Target, a bacterial RNA-binding protein: MAKRPRLPRPVPVKEVVRGILSPGDQDGLELRQQIRRVWEAVVPAALLSQARLVDLRRQELWVEVSSSPWAQELQFLKPKILAALDRALGPGKVKDLRVRVGKSSA

Starting binder, a 74-residue minibinder: GGGEEETSRFELLEIIEELLEFLQRNYAEMSDDEFREFVERYAERLKKKGRISPRTAELLFRVFDRFVEEAEQQ

This is the structural model for those sequences.
Amino acid sequence: MAKRPRLPRPVPVKEVVRGILSPGDQDGLELRQQIRRVWEAVVPAALLSQARLVDLRRQELWVEVSSSPWAQELQFLKPKILAALDRALGPGKVKDLRVRVGKSSA
Amino acid sequence: GGGEEETSRFELLEIIEELLEFLQRNYAEMSDDEFREFVERYAERLKKKGRISPRTAELLFRVFDRFVEEAEQQ
């Protein structure tokens, strides 16, 4: 039940946002993607489903988890995660991982 | 609590990526009117939650318009 022709290829995101986002926001998009890639590579799958990346502010990466036990698991992994981020991004991009418990991790 | 009124840069980019993924997946299945209505509802919900400003909400419509332009040029 298509209402128009299918795309022959995905629309390039960078073409869509060019001129709409500032150059700094485009750099932030790349940084966000790198952070997500490291996150998904280091964090066990069970925890990935219970946690989401919320914010990067003042070089602190904020993560929201669904419960206190999951927060404790994430705190245990923090040195491994930070070391991986330093390796992928270079030092000084992410100094700390901050964890909070939220109502849901949708 | 209160505090910063700014949409974080990280959250803004997450919102834009989610929007673009939805548009890519549903391009053939939805009319332009249906897409516009979705973007309107999505932006209104985010504004009511305080996650984006009205200026940022207008940015989502510009992203939508540009997406359609790029899609039609294929």

The site runs from the target's N-terminal loop (K3 to P12) through a hydrophobic stretch (V13 to L21) to a helix bearing D25, L29, R32 and R36 and a strand around L53 to L56. The binder meets it mainly with its first and third helices. All structures and binding effects here come from computation, and none has been measured.

## Design 1: I16L

Binder I16, in the first helix, rests against target L21. With leucine, predicted affinity holds steady. The new side chain only grazes target V13, V17 and L29, so the L21 contact seems dispensable. The starting binder remains the best design so far.

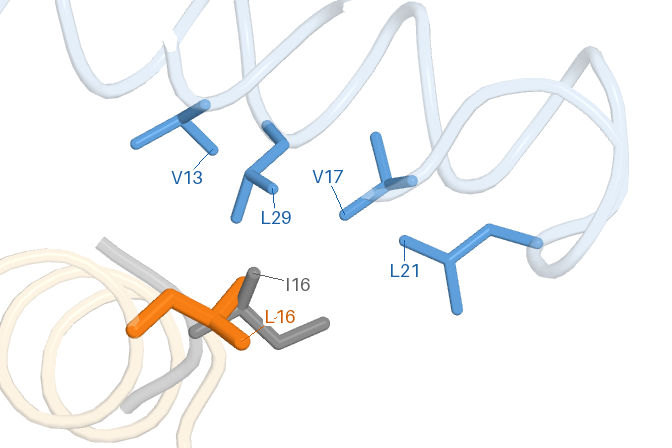
I16L beside target V13, V17, L21 and L29, with the old side chain gray, the new one orange and target residues blue. These views use one predicted model apiece and draw its polar contacts as dashes; a bond that most other predictions lack is treated as absent in the text.

## Design 2: E29R

Binder E29 ends the first helix and brushes target M1, A2 and K3. Reversing its charge is predicted to be tolerated, without gain. Arginine merely skims target K3, probably too peripheral a contact for charge to matter.

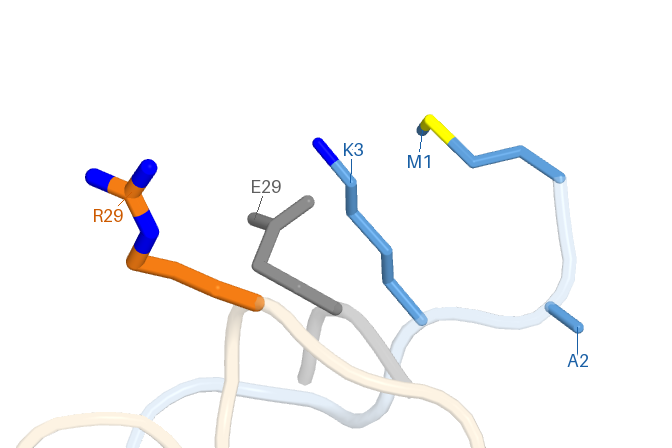
E29R with target M1, A2 and K3.

## Design 3: Y27R

Binder Y27 lies against target R4 and L7, and its backbone hydrogen-bonds to R4. The swap is predicted to impair binding, and no reliable pose emerges. A likely cause is that a flat ring suits these side chains, whereas arginine is flexible and brings positive charge to a basic loop.

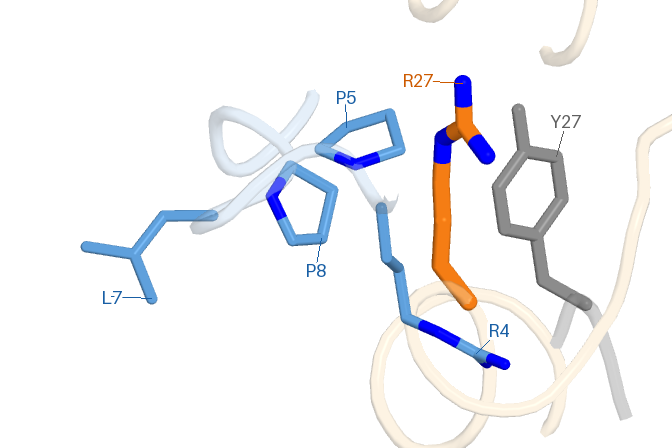
Y27R with target R4, P5, L7 and P8.

## Design 4: E6A+Y27R+V63A

Y27R is joined by swaps at binder E6, a loop residue with no lasting target contact, and V63, which touches target I20 from the third helix. Predicted affinity falls sharply, and the binder's placement is again uncertain. The drop exceeds that of Y27R alone, suggesting a further cost from one or both alanines.

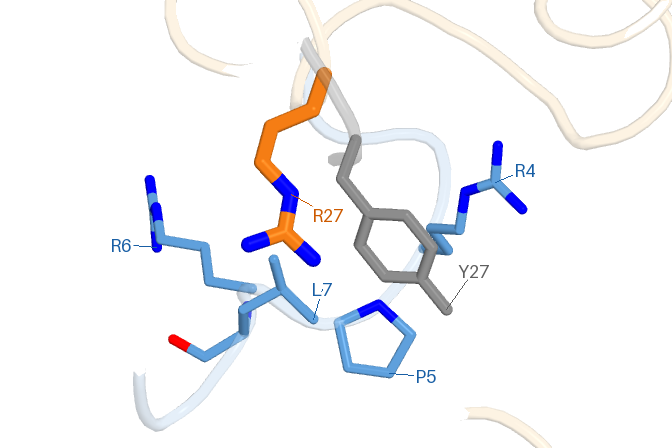
Y27R, with the variant laid onto the earlier design's pose, near target R4, P5, R6 and L7.

## Design 5: E11R

Binder E11, in the first helix, is just within reach of target V54. The design is level with the start by the score. Arginine finds no regular partner, consistent with a position outside the working interface.

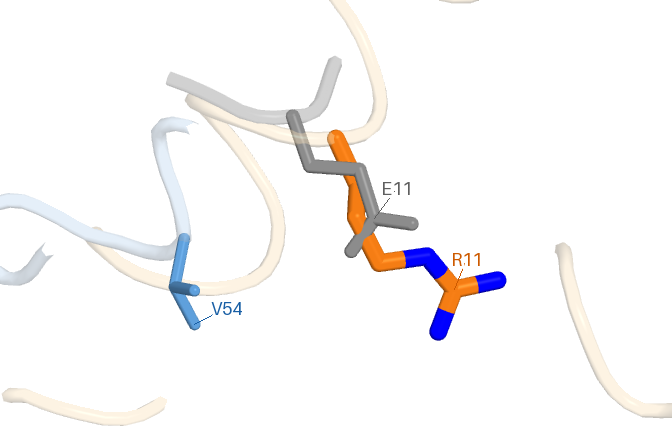
E11R with target V54.

## Design 6: E17S

Binder E17 touches target L29, forms a salt bridge with R32 and hydrogen-bonds to Q33. Serine is expected neither to help nor to hurt. It gives up the bridge but keeps the bond to target Q33, so the charge pair appears optional.

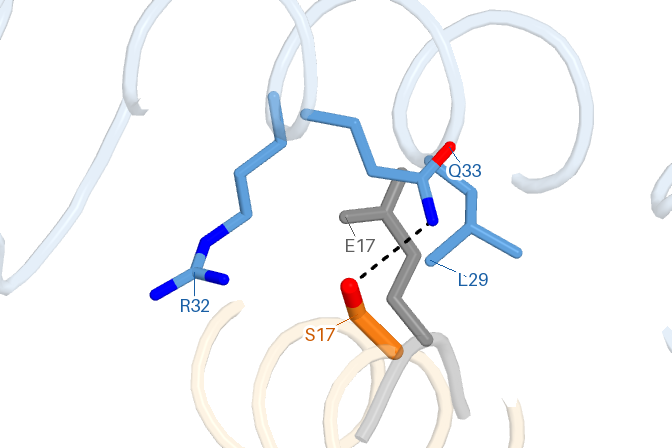
E17S with target L29, R32 and Q33.

## Design 7: E14S

Binder E14 also leans on target R32 and pairs with its charge. Predicted affinity barely moves. Serine still touches R32 but cannot form the salt bridge, which perhaps earns little because water competes for such charges.

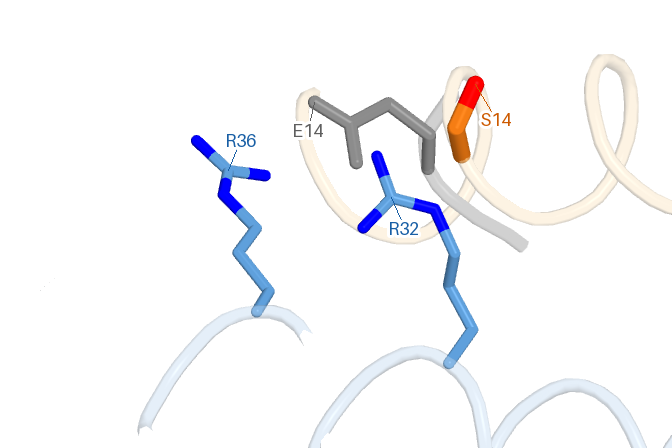
E14S with target R32 and R36.

## Design 8: L20F

Binder L20, midway along the first helix, meets target V13. The larger side chain is predicted to be tolerated, with no advantage. Phenylalanine reaches target V11, V13 and V16, but binder E14 loses its hold on target R32, so gains and losses may cancel.

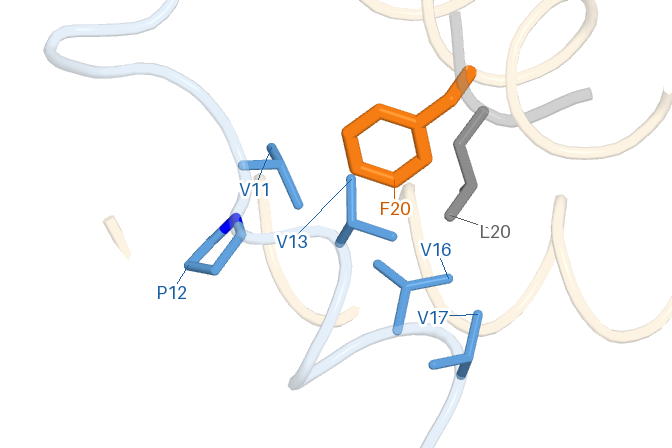
L20F with target V11, P12, V13, V16 and V17.

## Design 9: E17D

This swap shortens binder E17, the partner of target L29, R32 and Q33, while keeping its charge. Binding is predicted to stay much the same. Aspartate retains L29 and Q33 and pairs with target R36 in place of R32. As with serine, the exact partners seem to matter little.

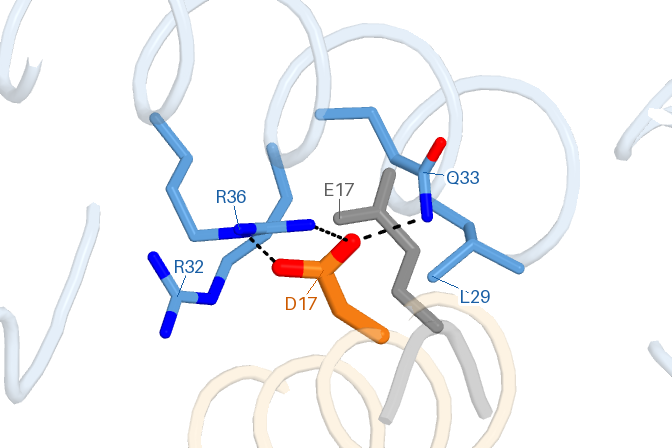
E17D with target L29, R32, Q33 and R36.

## Design 10: R9L+F10L+A28P

In the first helix, binder R9 forms a salt bridge with target D25, and F10 nestles among target R32, L53, D55 and L56. Binder A28 touches target R6 and makes backbone hydrogen bonds with K3 and R4. The combination is predicted to be severely damaging, and yields no dependable pose. Leucine may underfill the space F10 occupies, and proline, lacking a backbone NH, may distort the helix, but no single swap can be blamed.

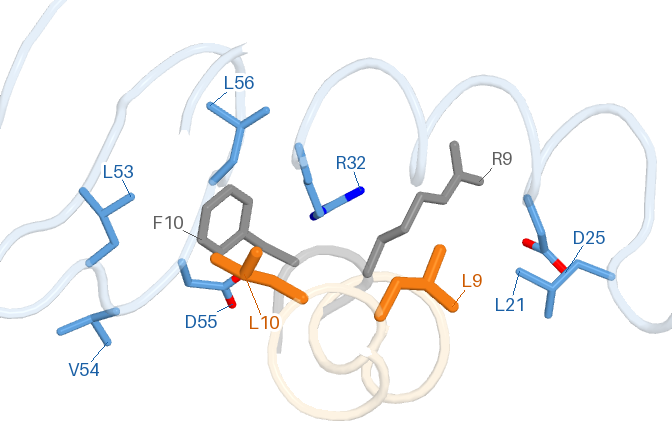
F10L and R9L with target L21, D25, R32 and L53 to L56.

## Design 11: E70L

Binder E70, in the third helix, touches target V11 and sits close to the like charge of target E15. Predicted affinity is essentially unchanged. Leucine removes the charge clash and adds target V16, but salt bridges to target R32 and K3 disappear elsewhere, possibly offsetting this. The start is still the best design so far.

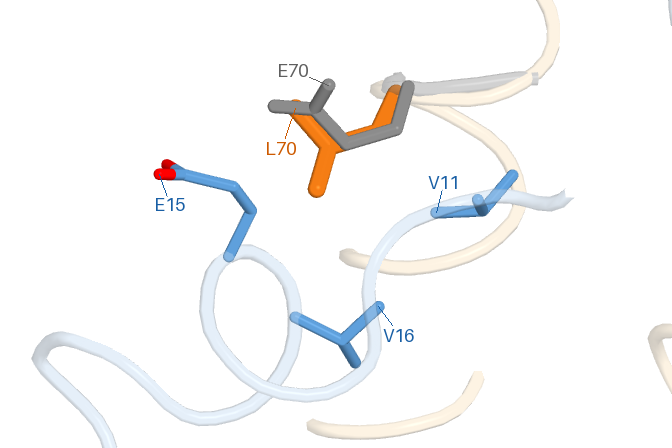
E70L with target V11, E15 and V16.

## Design 12: E5Y+Q24N+Y27W

Binder E5 is a loop residue without a regular partner. Binder Q24 touches target P10 and V11 and hydrogen-bonds to the V11 backbone, while Y27 covers target R4 and L7. Together the swaps are predicted to improve binding, and all three are carried forward.

Binder Y5 has no lasting contact, N24 keeps P10 and the backbone bond, and W27 keeps the tyrosine's partners. Farther off, binder F10 gains target I35 and L61. The broader ring at 27 may cover the loop better, though the credit cannot be divided.

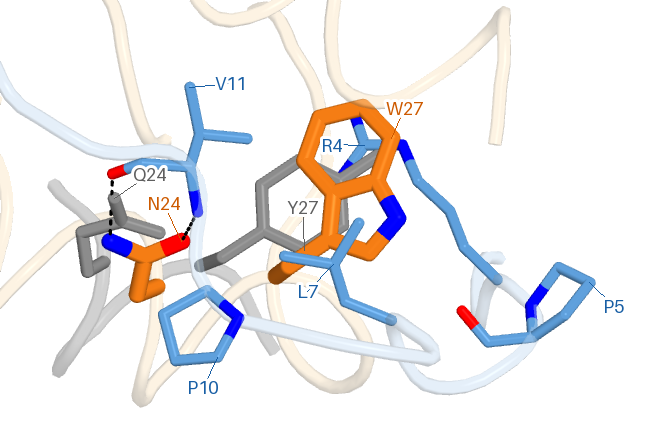
Y27W and Q24N with target R4, P5, L7, P10 and V11.

## Design 13: R9L

In the best design so far, binder R9 pairs with target D25 and lies along R32. Predicted affinity rises with leucine, and the swap is kept. Leucine settles against target L29 and R32, while binder L13 gains target V13. Nonpolar packing, without a positive charge beside R32, seems worth more than the salt bridge. This shifts suspicion for design 10 toward F10L and A28P, although the background differs.

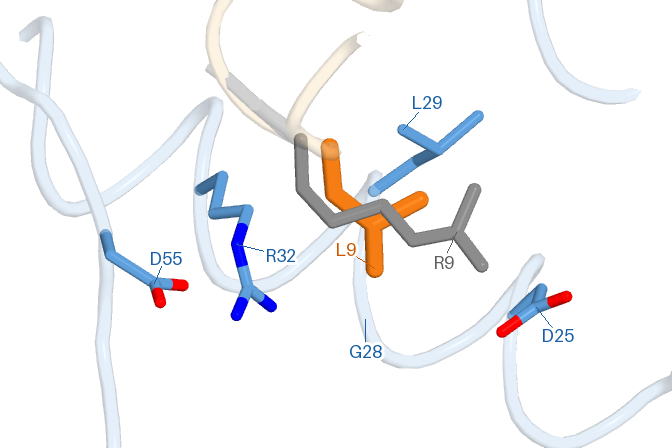
R9L with target D25, G28, L29, R32 and D55.

## Design 14: F67Y

Binder F67, in the third helix, sits on target V11 and V16. By the score, tyrosine is neither superior nor inferior. It covers the same valines, which offer its hydroxyl little, and the swap is not kept.

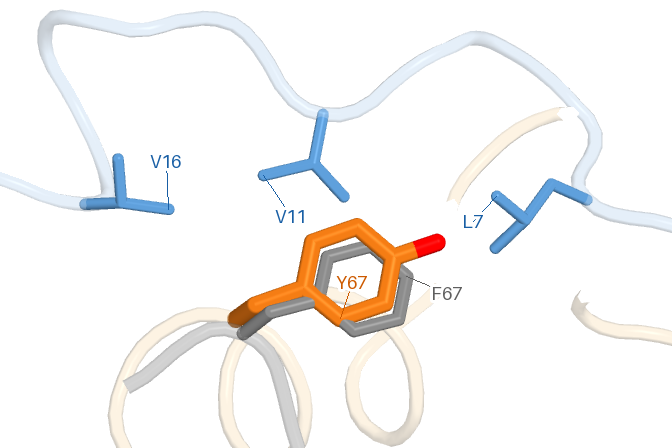
F67Y with target L7, V11 and V16.

## Design 15: Q74E

Binder Q74, the C-terminal residue, touches target P8 and hydrogen-bonds to the backbone of target R9. The swap is predicted to be neutral and is left behind. Glutamate keeps P8 but loses the bond, which is probably worth little at a chain end.

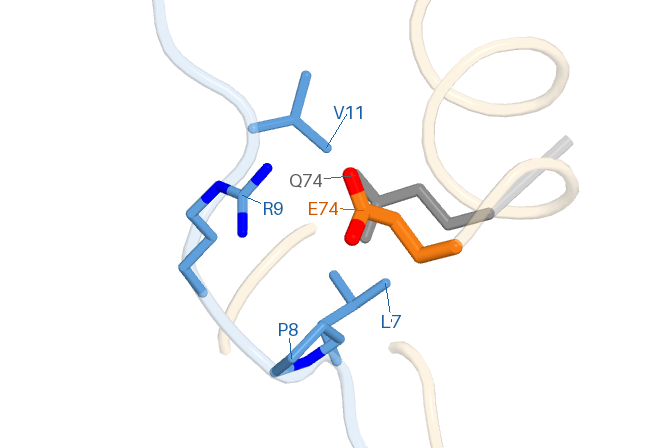
Q74E with target L7, P8, R9 and V11.

## Design 16: F67W

Binder F67, over target V11 and V16, now becomes tryptophan. This is predicted to be advantageous and gives a new best design so far. The partners are the same, and binder N24 gains target L7, as it also did with tyrosine. The contacts alone therefore do not explain the gain, though the larger ring may cover the valines more fully.

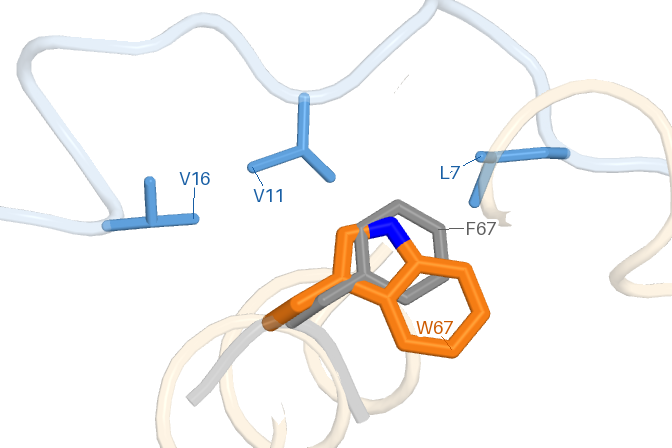
F67W with target L7, V11 and V16.

## Design 17: V63A

Binder V63, one turn from W67, now contacts target V16. Trimming it is expected to hurt badly, and valine stays. Alanine still reaches V16, but binder R62 loses target I20, R66 loses its packing on V16, and N24 loses L7. Valine may brace the third helix against the target, although these shifts only partly explain so large a loss. The same swap may have contributed in design 4.

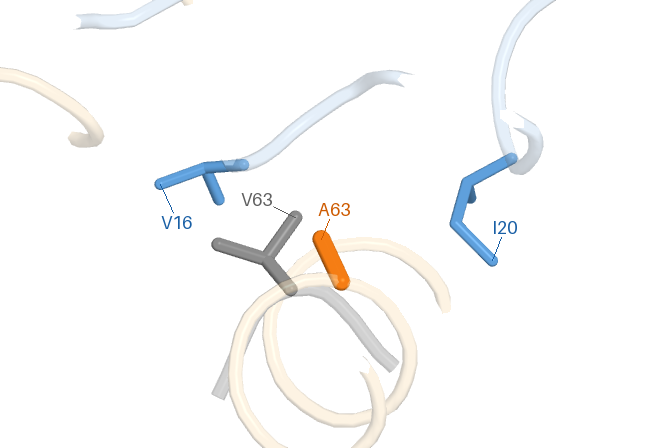
V63A with target V16 and I20.

## The resulting binder

The best overall is design 16, which carries E5Y+R9L+Q24N+Y27W+F67W. It is far superior to the start by the score, and its interface is modelled with confidence.

Final sequence: GGGEYETSLFELLEIIEELLEFLNRNWAEMSDDEFREFVERYAERLKKKGRISPRTAELLFRVFDRWVEEAEQQ

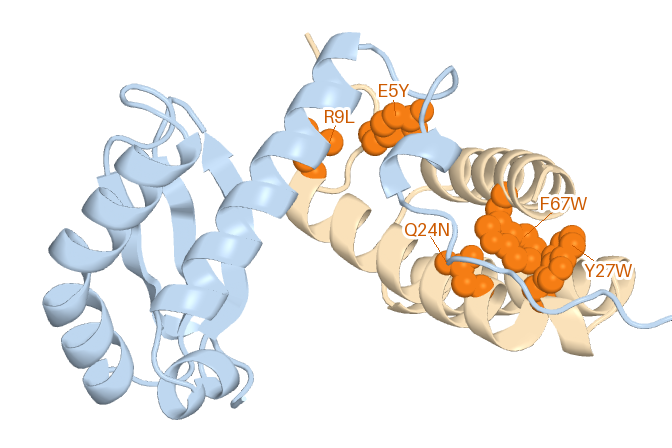
The final complex, with the target pale blue, the binder pale orange and side chains that differ from the start as orange spheres.

## What this target wants

The predictions favor nonpolar packing along the length of the site. At one end, that means leucine at binder position 9, against target L29 and R32. Beside it, binder F10 lies among target I35, L53 and L61, although it was never swapped alone. In the middle, target V11 and V16 are best served by tryptophan at binder position 67 and valine at 63. At the other end, the favored designs place an aromatic ring at binder position 27 against target R4 and L7, and an amide at 24 that bonds to the target V11 backbone.

Charge changes at binder positions 11, 14, 17, 29, 70 and 74 make little predicted difference, as do the hydrophobic exchanges tried at 16 and 20. The predictions argue against arginine at 27, alanine at 63 and, less certainly, F10L combined with A28P.